Q: What are the two sequences?

A: The target is a bacterial DUF2591 domain-containing protein, possibly a single domain of it: MPWTIENALNDDAIERTEETPTGYSFWLKGIPTEIRVVLAVNPTNCGFNFYLSHYIHTPTQAGKYCPSRPWGDYEAYALHLAVTAITQHYKEAITAGHKPNENWLIANQNSI

The starting design is a 91-residue minibinder: GDKEFETLIEDFLFVEFQFEYVIKHHGNLSLEVLRVFRRQFRRIKRALSKYRDDDSEAVQIIFRRIDRLLRQIARYERRAKREEKRRKRKQ

Q: Where is the site?

A: The binder's first two helices face the target's Glu19 to Thr22, the strand carrying Val38 to Val41, and nearby Pro43, Phe48, Tyr74 and Glu75. All structures and outcomes here come from computation, not experiment. Every mutation is in the binder, and each mutant is compared with the baseline, the best design so far.

Q: Take tyrosine 21 to tryptophan, glutamate 32 to lysine and valine 33 to arginine. On the target, the tyrosine touches Pro43, the glutamate Phe48, Tyr74 and the Glu75 backbone, and the valine Val41. Is binding predicted to improve, suffer or hold?

A: It is predicted to suffer badly. No reliable complex emerges. A charged arginine may suit the nonpolar Val41 poorly, though no mutation is isolated.

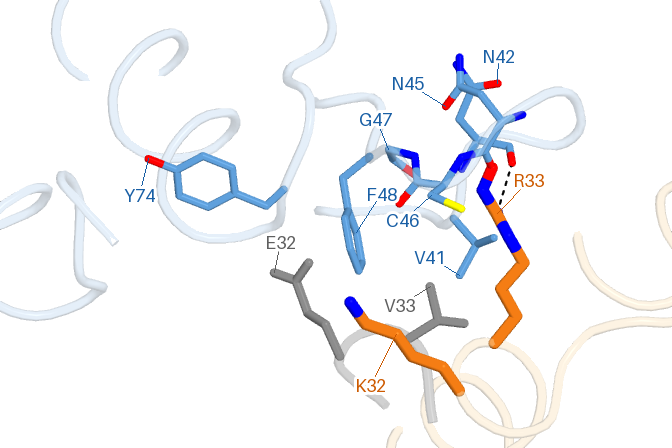
Valine 33 to arginine and glutamate 32 to lysine near the target's Val41, Phe48 and Tyr74, with old side chains gray, new ones orange and target residues blue. In every panel, a dashed line is a polar contact in that particular model; only those that persist from model to model count as bonds in the text.

Q: What follows from threonine 7 to arginine, glutamine 18 to asparagine and glutamine 60 to serine? Only Gln18 has a steady contact, a hydrogen bond to the target's Val41 backbone.

A: Predicted binding becomes much stronger, making this the baseline. Asn18 keeps the bond, Ser60 makes no contact, and Arg7 sits near the target's like-charged Arg36. The binder's Val22 now meets the target's Val41 and Pro43, and Val33 reaches Phe48. The shorter amide may let the helix settle closer, but credit belongs to the set.

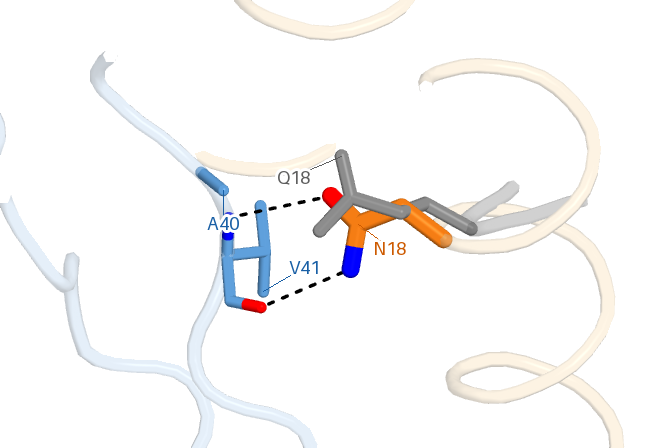
Glutamine 18 to asparagine beside the target's Ala40 and Val41.

Q: Is valine 36 to glutamate, arginine 39 to glutamate and arginine 43 to histidine an upgrade or a downgrade? Val36 lies against the target's Phe48 and Glu75, while the arginines form salt bridges with Glu75 and Glu19, respectively.

A: A steep predicted downgrade, with no dependable pose. Adding acids and removing arginines opposite the target's glutamates probably creates repulsion.

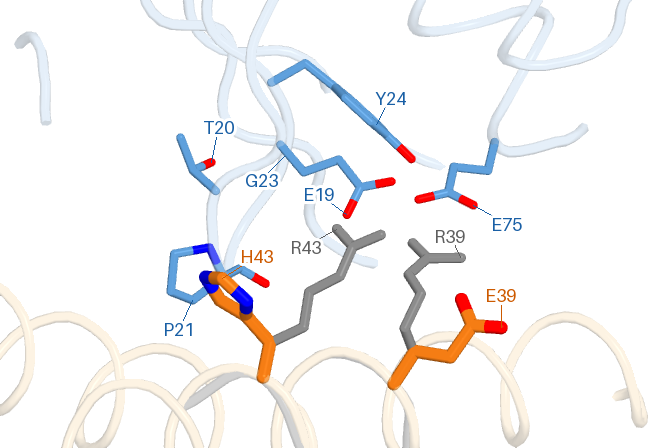
Arginine 43 to histidine and arginine 39 to glutamate, overlaid on the baseline's pose near the target's Glu19 and Glu75.

Q: Estimate the effect of asparagine 18 to alanine, glutamate 32 to asparagine, glutamine 40 to alanine and isoleucine 44 to arginine. The first three bond to the target's backbone at Val41, Glu75 and Leu39, and the isoleucine touches its Pro21.

A: Binding is expected to be far weaker, and the model cannot place the binder confidently. Alanine side chains cannot form hydrogen bonds, so lost anchors are a plausible cause.

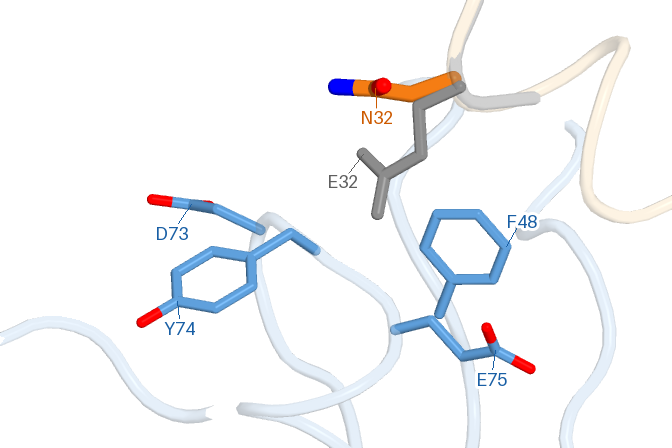
Glutamate 32 to asparagine, overlaid on the baseline's pose by the target's Phe48, Tyr74 and Glu75.

Q: What comes of asparagine 18 to phenylalanine, tyrosine 21 to methionine, leucine 29 to glutamine and glutamine 40 to leucine? Positions 18 and 40 make those backbone bonds, Tyr21 rests on the target's Pro43, and Leu29 grazes its Cys46.

A: Predicted binding falls sharply, again without a trustworthy complex. Greasy side chains cannot replace those hydrogen bonds either, which may be the shared problem.

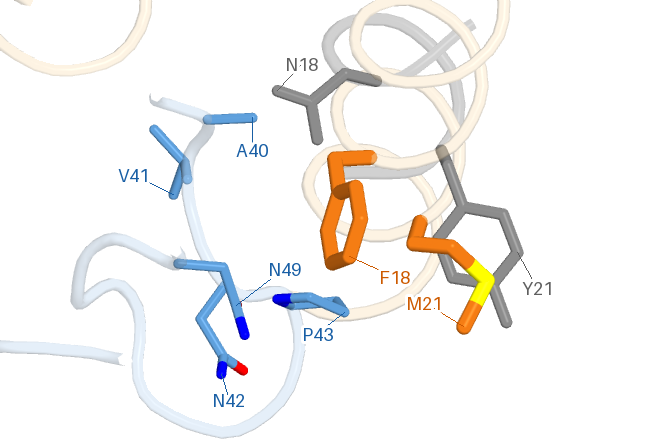
Asparagine 18 to phenylalanine and tyrosine 21 to methionine near the target's Val41 and Pro43.

Q: Is glutamine 40 to arginine alone, at the bond to the target's Leu39 backbone, a step up or down?

A: A sideways move in the predictions, so it is not kept. Arginine preserves the bond and adds a salt bridge to the target's Glu75. However, the binder's Glu32 and Val33 lose packing around Phe48, perhaps cancelling the gain.

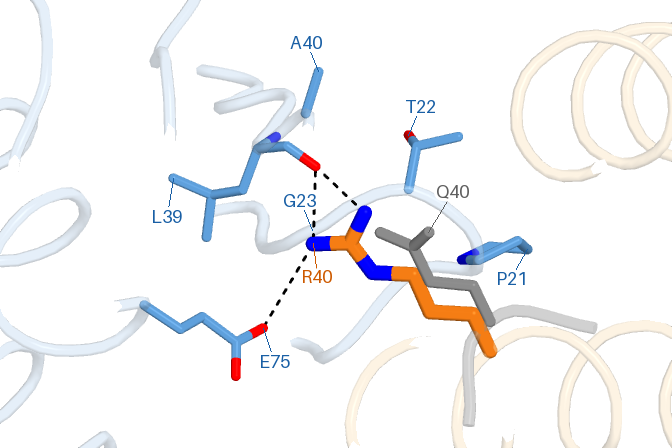
Glutamine 40 to arginine with the target's Leu39 and Glu75.

Q: How might histidine 26 to asparagine fare? This loop residue bonds to the target's Pro43 backbone and touches Pro43 and Cys46.

A: Predicted binding improves, and this mutant becomes the baseline. Asparagine keeps the bond but sheds the packing, and the binder's Val33 leaves the target's Phe48. The contacts don't explain the gain, though a compact amide may suit the loop.

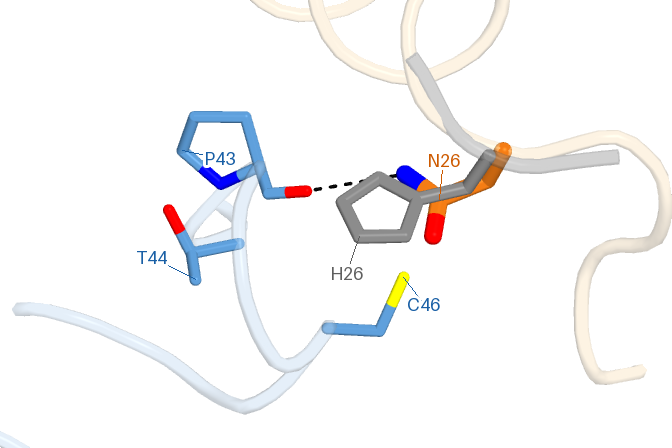
Histidine 26 to asparagine near the target's Pro43 and Cys46.

Q: What about arginine 7 to glutamate, leucine 8 to valine, tyrosine 21 to methionine and glutamate 32 to lysine? On the target, these positions respectively neighbor Arg36, brush Pro21, touch Pro43 and contact Phe48, Tyr74 and Glu75.

A: Predicted binding is about unchanged, and the baseline stays. Met21 still touches the target's Pro43, while the other three have no steady partner. Glu32's contacts seem dispensable, unless relieving repulsion at position 7 masks their loss.

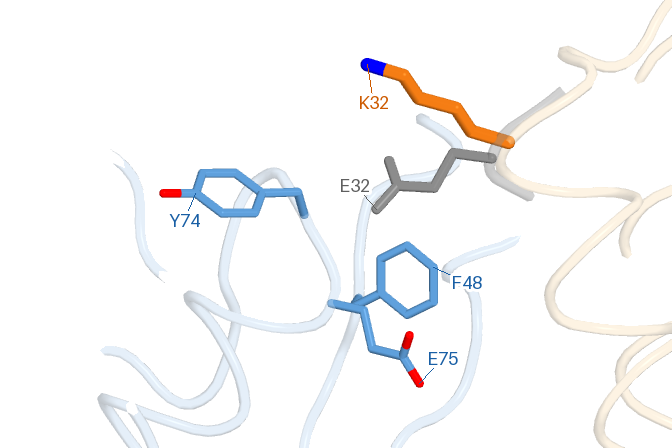
Glutamate 32 to lysine by the target's Phe48, Tyr74 and Glu75.

Q: How would you rate phenylalanine 37 to tyrosine, arginine 39 to alanine and arginine 43 to lysine? Phe37 contacts the target's Val41, Arg39 pairs with Glu75, and Arg43 pairs with Glu19 and bonds to the Thr20 backbone.

A: As a large predicted downgrade. Tyr37 keeps its contact, and Lys43 keeps the salt bridge but loses the backbone bond. Ala39 touches nothing, so its missing bridge to the target's Glu75 is a reasonable suspect.

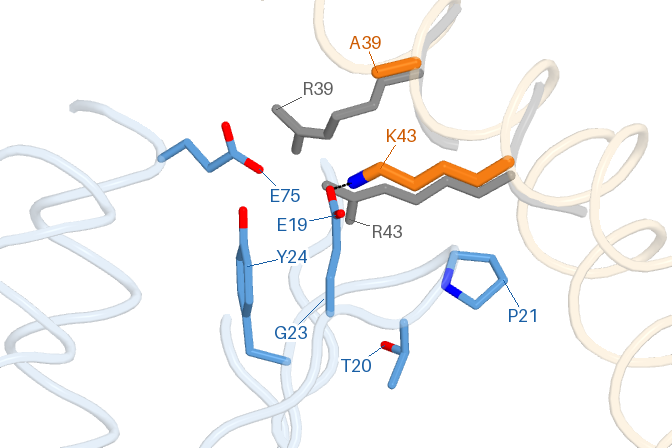
Arginine 43 to lysine and arginine 39 to alanine near the target's Glu19, Thr20 and Glu75.

Q: Estimate tyrosine 21 to phenylalanine with aspartate 11, asparagine 26 and valine 36 each to tryptophan. On the target, Asp11 touches Thr22, Tyr21 and Asn26 meet Pro43, and Val36 meets Phe48 and Glu75.

A: Modelled binding is much impaired. The tryptophans add contacts, with Trp36 spanning the target's Leu39 to Val41, Phe48 and Glu75. Yet the binder's Phe14 loses the target's Val38 and Ile112, suggesting that the bulk disturbs the fit.

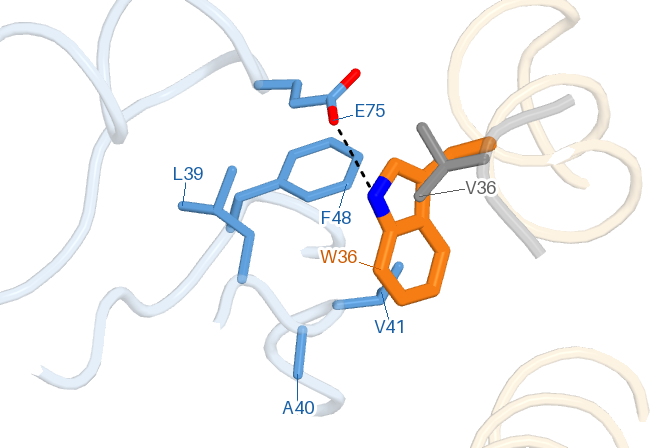
Valine 36 to tryptophan among the target's Leu39, Val41, Phe48 and Glu75.

Q: What does isoleucine 23 to threonine do? The isoleucine has no steady target contact.

A: Predicted binding barely moves, probably because threonine also stays clear of the target. It is not kept.

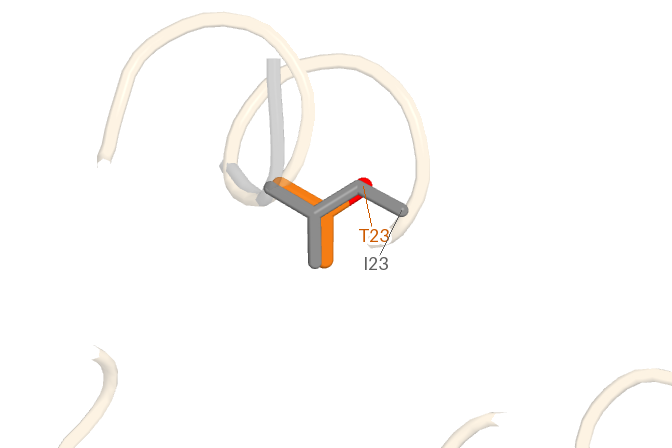
Isoleucine 23 to threonine, with no target residue close enough to draw.

Q: Up or down for phenylalanine 14 to tyrosine, valine 15 to tryptophan, glutamate 32 to leucine and valine 36 to proline? Phe14 touches the target's Val38, Ala40 and Ile112, Val15 skims Thr22, and the other two lie against Phe48 and Glu75.

A: Far down in the predictions, with no credible pose. Proline may distort the second helix, and tryptophan may crowd the first.

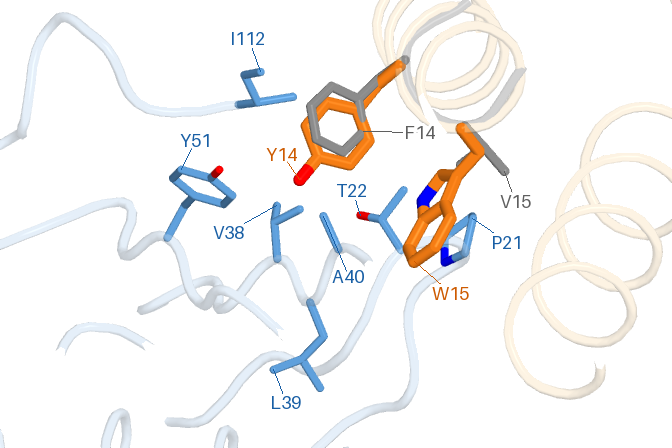
Phenylalanine 14 to tyrosine and valine 15 to tryptophan, overlaid on the baseline's pose near the target's Thr22, Val38 and Ala40.

Q: What do you expect from aspartate 11 to glutamate, tyrosine 21 to leucine, glutamine 40 to arginine and arginine 43 to leucine? On the target, Asp11 touches Thr22, Tyr21 touches Pro43, Gln40 meets Thr22 and Leu39, and Arg43 engages Glu19 through Pro21.

A: Binding is predicted to improve, giving a new baseline. Glu11 bonds to the target's Thr22, Leu21 keeps Pro43, and Arg40 holds the Leu39 backbone while bridging to Glu75. Leu43 covers Glu19 through Pro21 without a salt bridge, and Arg7 gains one with Glu34. Arg40 alone is neutral in an earlier baseline, so the gain may come from the combined fit around the target's loop.

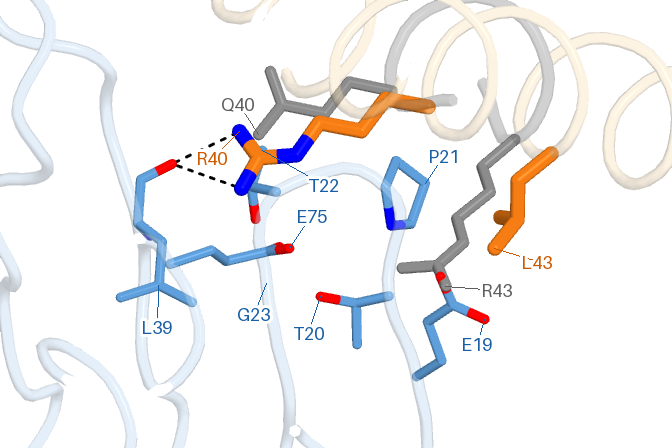
Arginine 43 to leucine and glutamine 40 to arginine with the target's Glu19, Pro21, Leu39 and Glu75.

Q: What results from glutamate 10 to leucine, valine 15 to tyrosine and valine 22 to isoleucine? Glu10 has no steady partner, Val15 brushes the target's Pro21 and Thr22, and Val22 touches Val41 and Pro43.

A: Predicted binding becomes much weaker. Leu10 grazes the target's Ile112, Ile22 keeps valine's contacts, and Tyr15 bonds to the backbone of Thr22 and Leu39. But Glu11's hydrogen bond and Arg7's salt bridge vanish, so the ring may displace the binder's first helix.

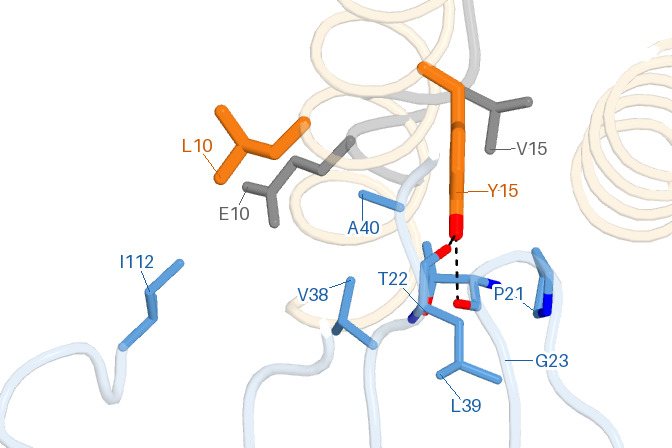
Valine 15 to tyrosine and glutamate 10 to leucine near the target's Thr22, Leu39 and Ile112.

Q: Is glutamate 11 to glutamine, leucine 21 to glutamine, histidine 25 to alanine and asparagine 28 to glutamine an upgrade or a downgrade? Glu11 meets the target's Pro21 and Thr22, the next two touch Pro43, and Asn28 is free.

A: Neither, by prediction, so the baseline stands. Gln11 loses the hydrogen bond to the target's Thr22, but all the packing persists, which may be what matters here.

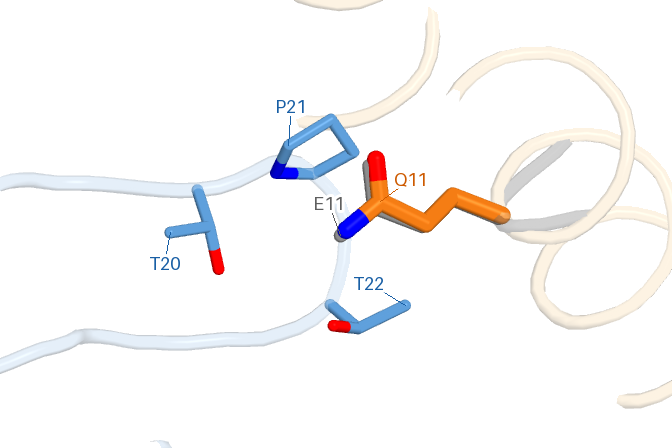
Glutamate 11 to glutamine beside the target's Pro21 and Thr22.

Q: Estimate glutamate 11 to arginine, glutamate 32 to histidine, phenylalanine 37 to tyrosine and leucine 43 to methionine. On the target, these respectively touch Pro21 and Thr22, Tyr74 and Glu75, Val41, and Glu19 through Pro21.

A: Binding is expected to hold, and the mutant is not adopted. Each replacement keeps its partners, and His32 adds the target's Phe48. That may offset Arg11 approaching the target's Arg36 and Arg7 losing its salt bridge.

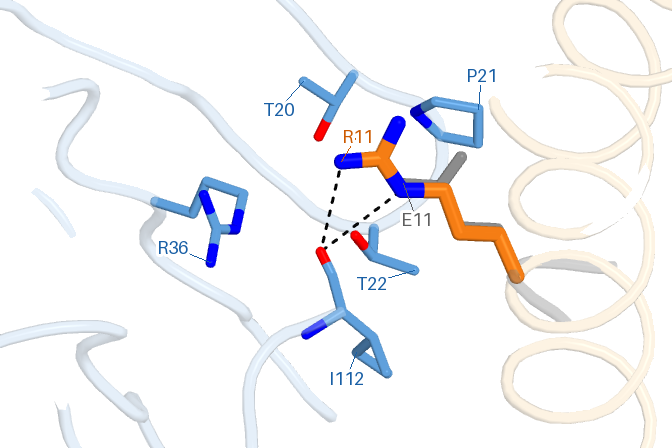
Glutamate 11 to arginine near the target's Pro21, Thr22 and Arg36.

Q: Which design is best overall?

A: The one carrying Arg7, Glu11, Asn18, Leu21, Asn26, Arg40, Leu43 and Ser60. Its modelled interface is confident, and its predicted binding far exceeds the start's: GDKEFERLIEEFLFVEFNFELVIKHNGNLSLEVLRVFRRRFRLIKRALSKYRDDDSEAVSIIFRRIDRLLRQIARYERRAKREEKRRKRKQ

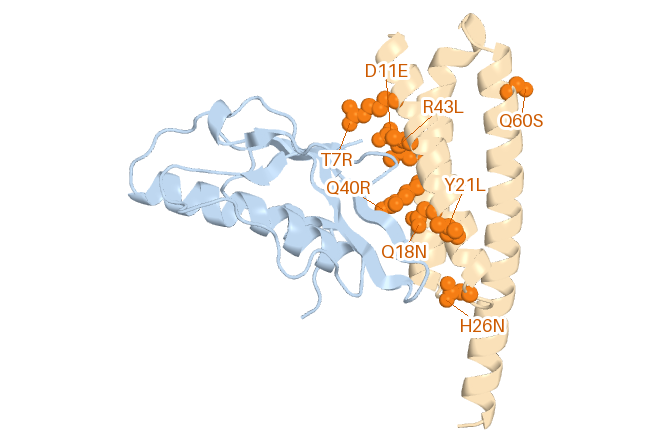
The final complex, target pale blue and binder pale orange, with side chains that differ from the start as orange spheres.

Q: What does this target want from a binder?

A: The predictions favor hydrogen-bond donors for the target's backbone: asparagine at binder positions 18 and 26 for Val41 and Pro43, and arginine or glutamine at 40 for Leu39. They favor Arg39 facing the target's glutamates, and nonpolar packing from the binder's Phe14, Val22, Val33, Val36, Phe37 and Ile44. Leucine or methionine suits position 43, while 11, 21 and 32 accept varied side chains.

They disfavor acids opposite the target's Glu75, losing those donors or Arg39, large rings at binder positions 15 and 36, and proline within the second helix, though these warnings all rest on mutants with several changes.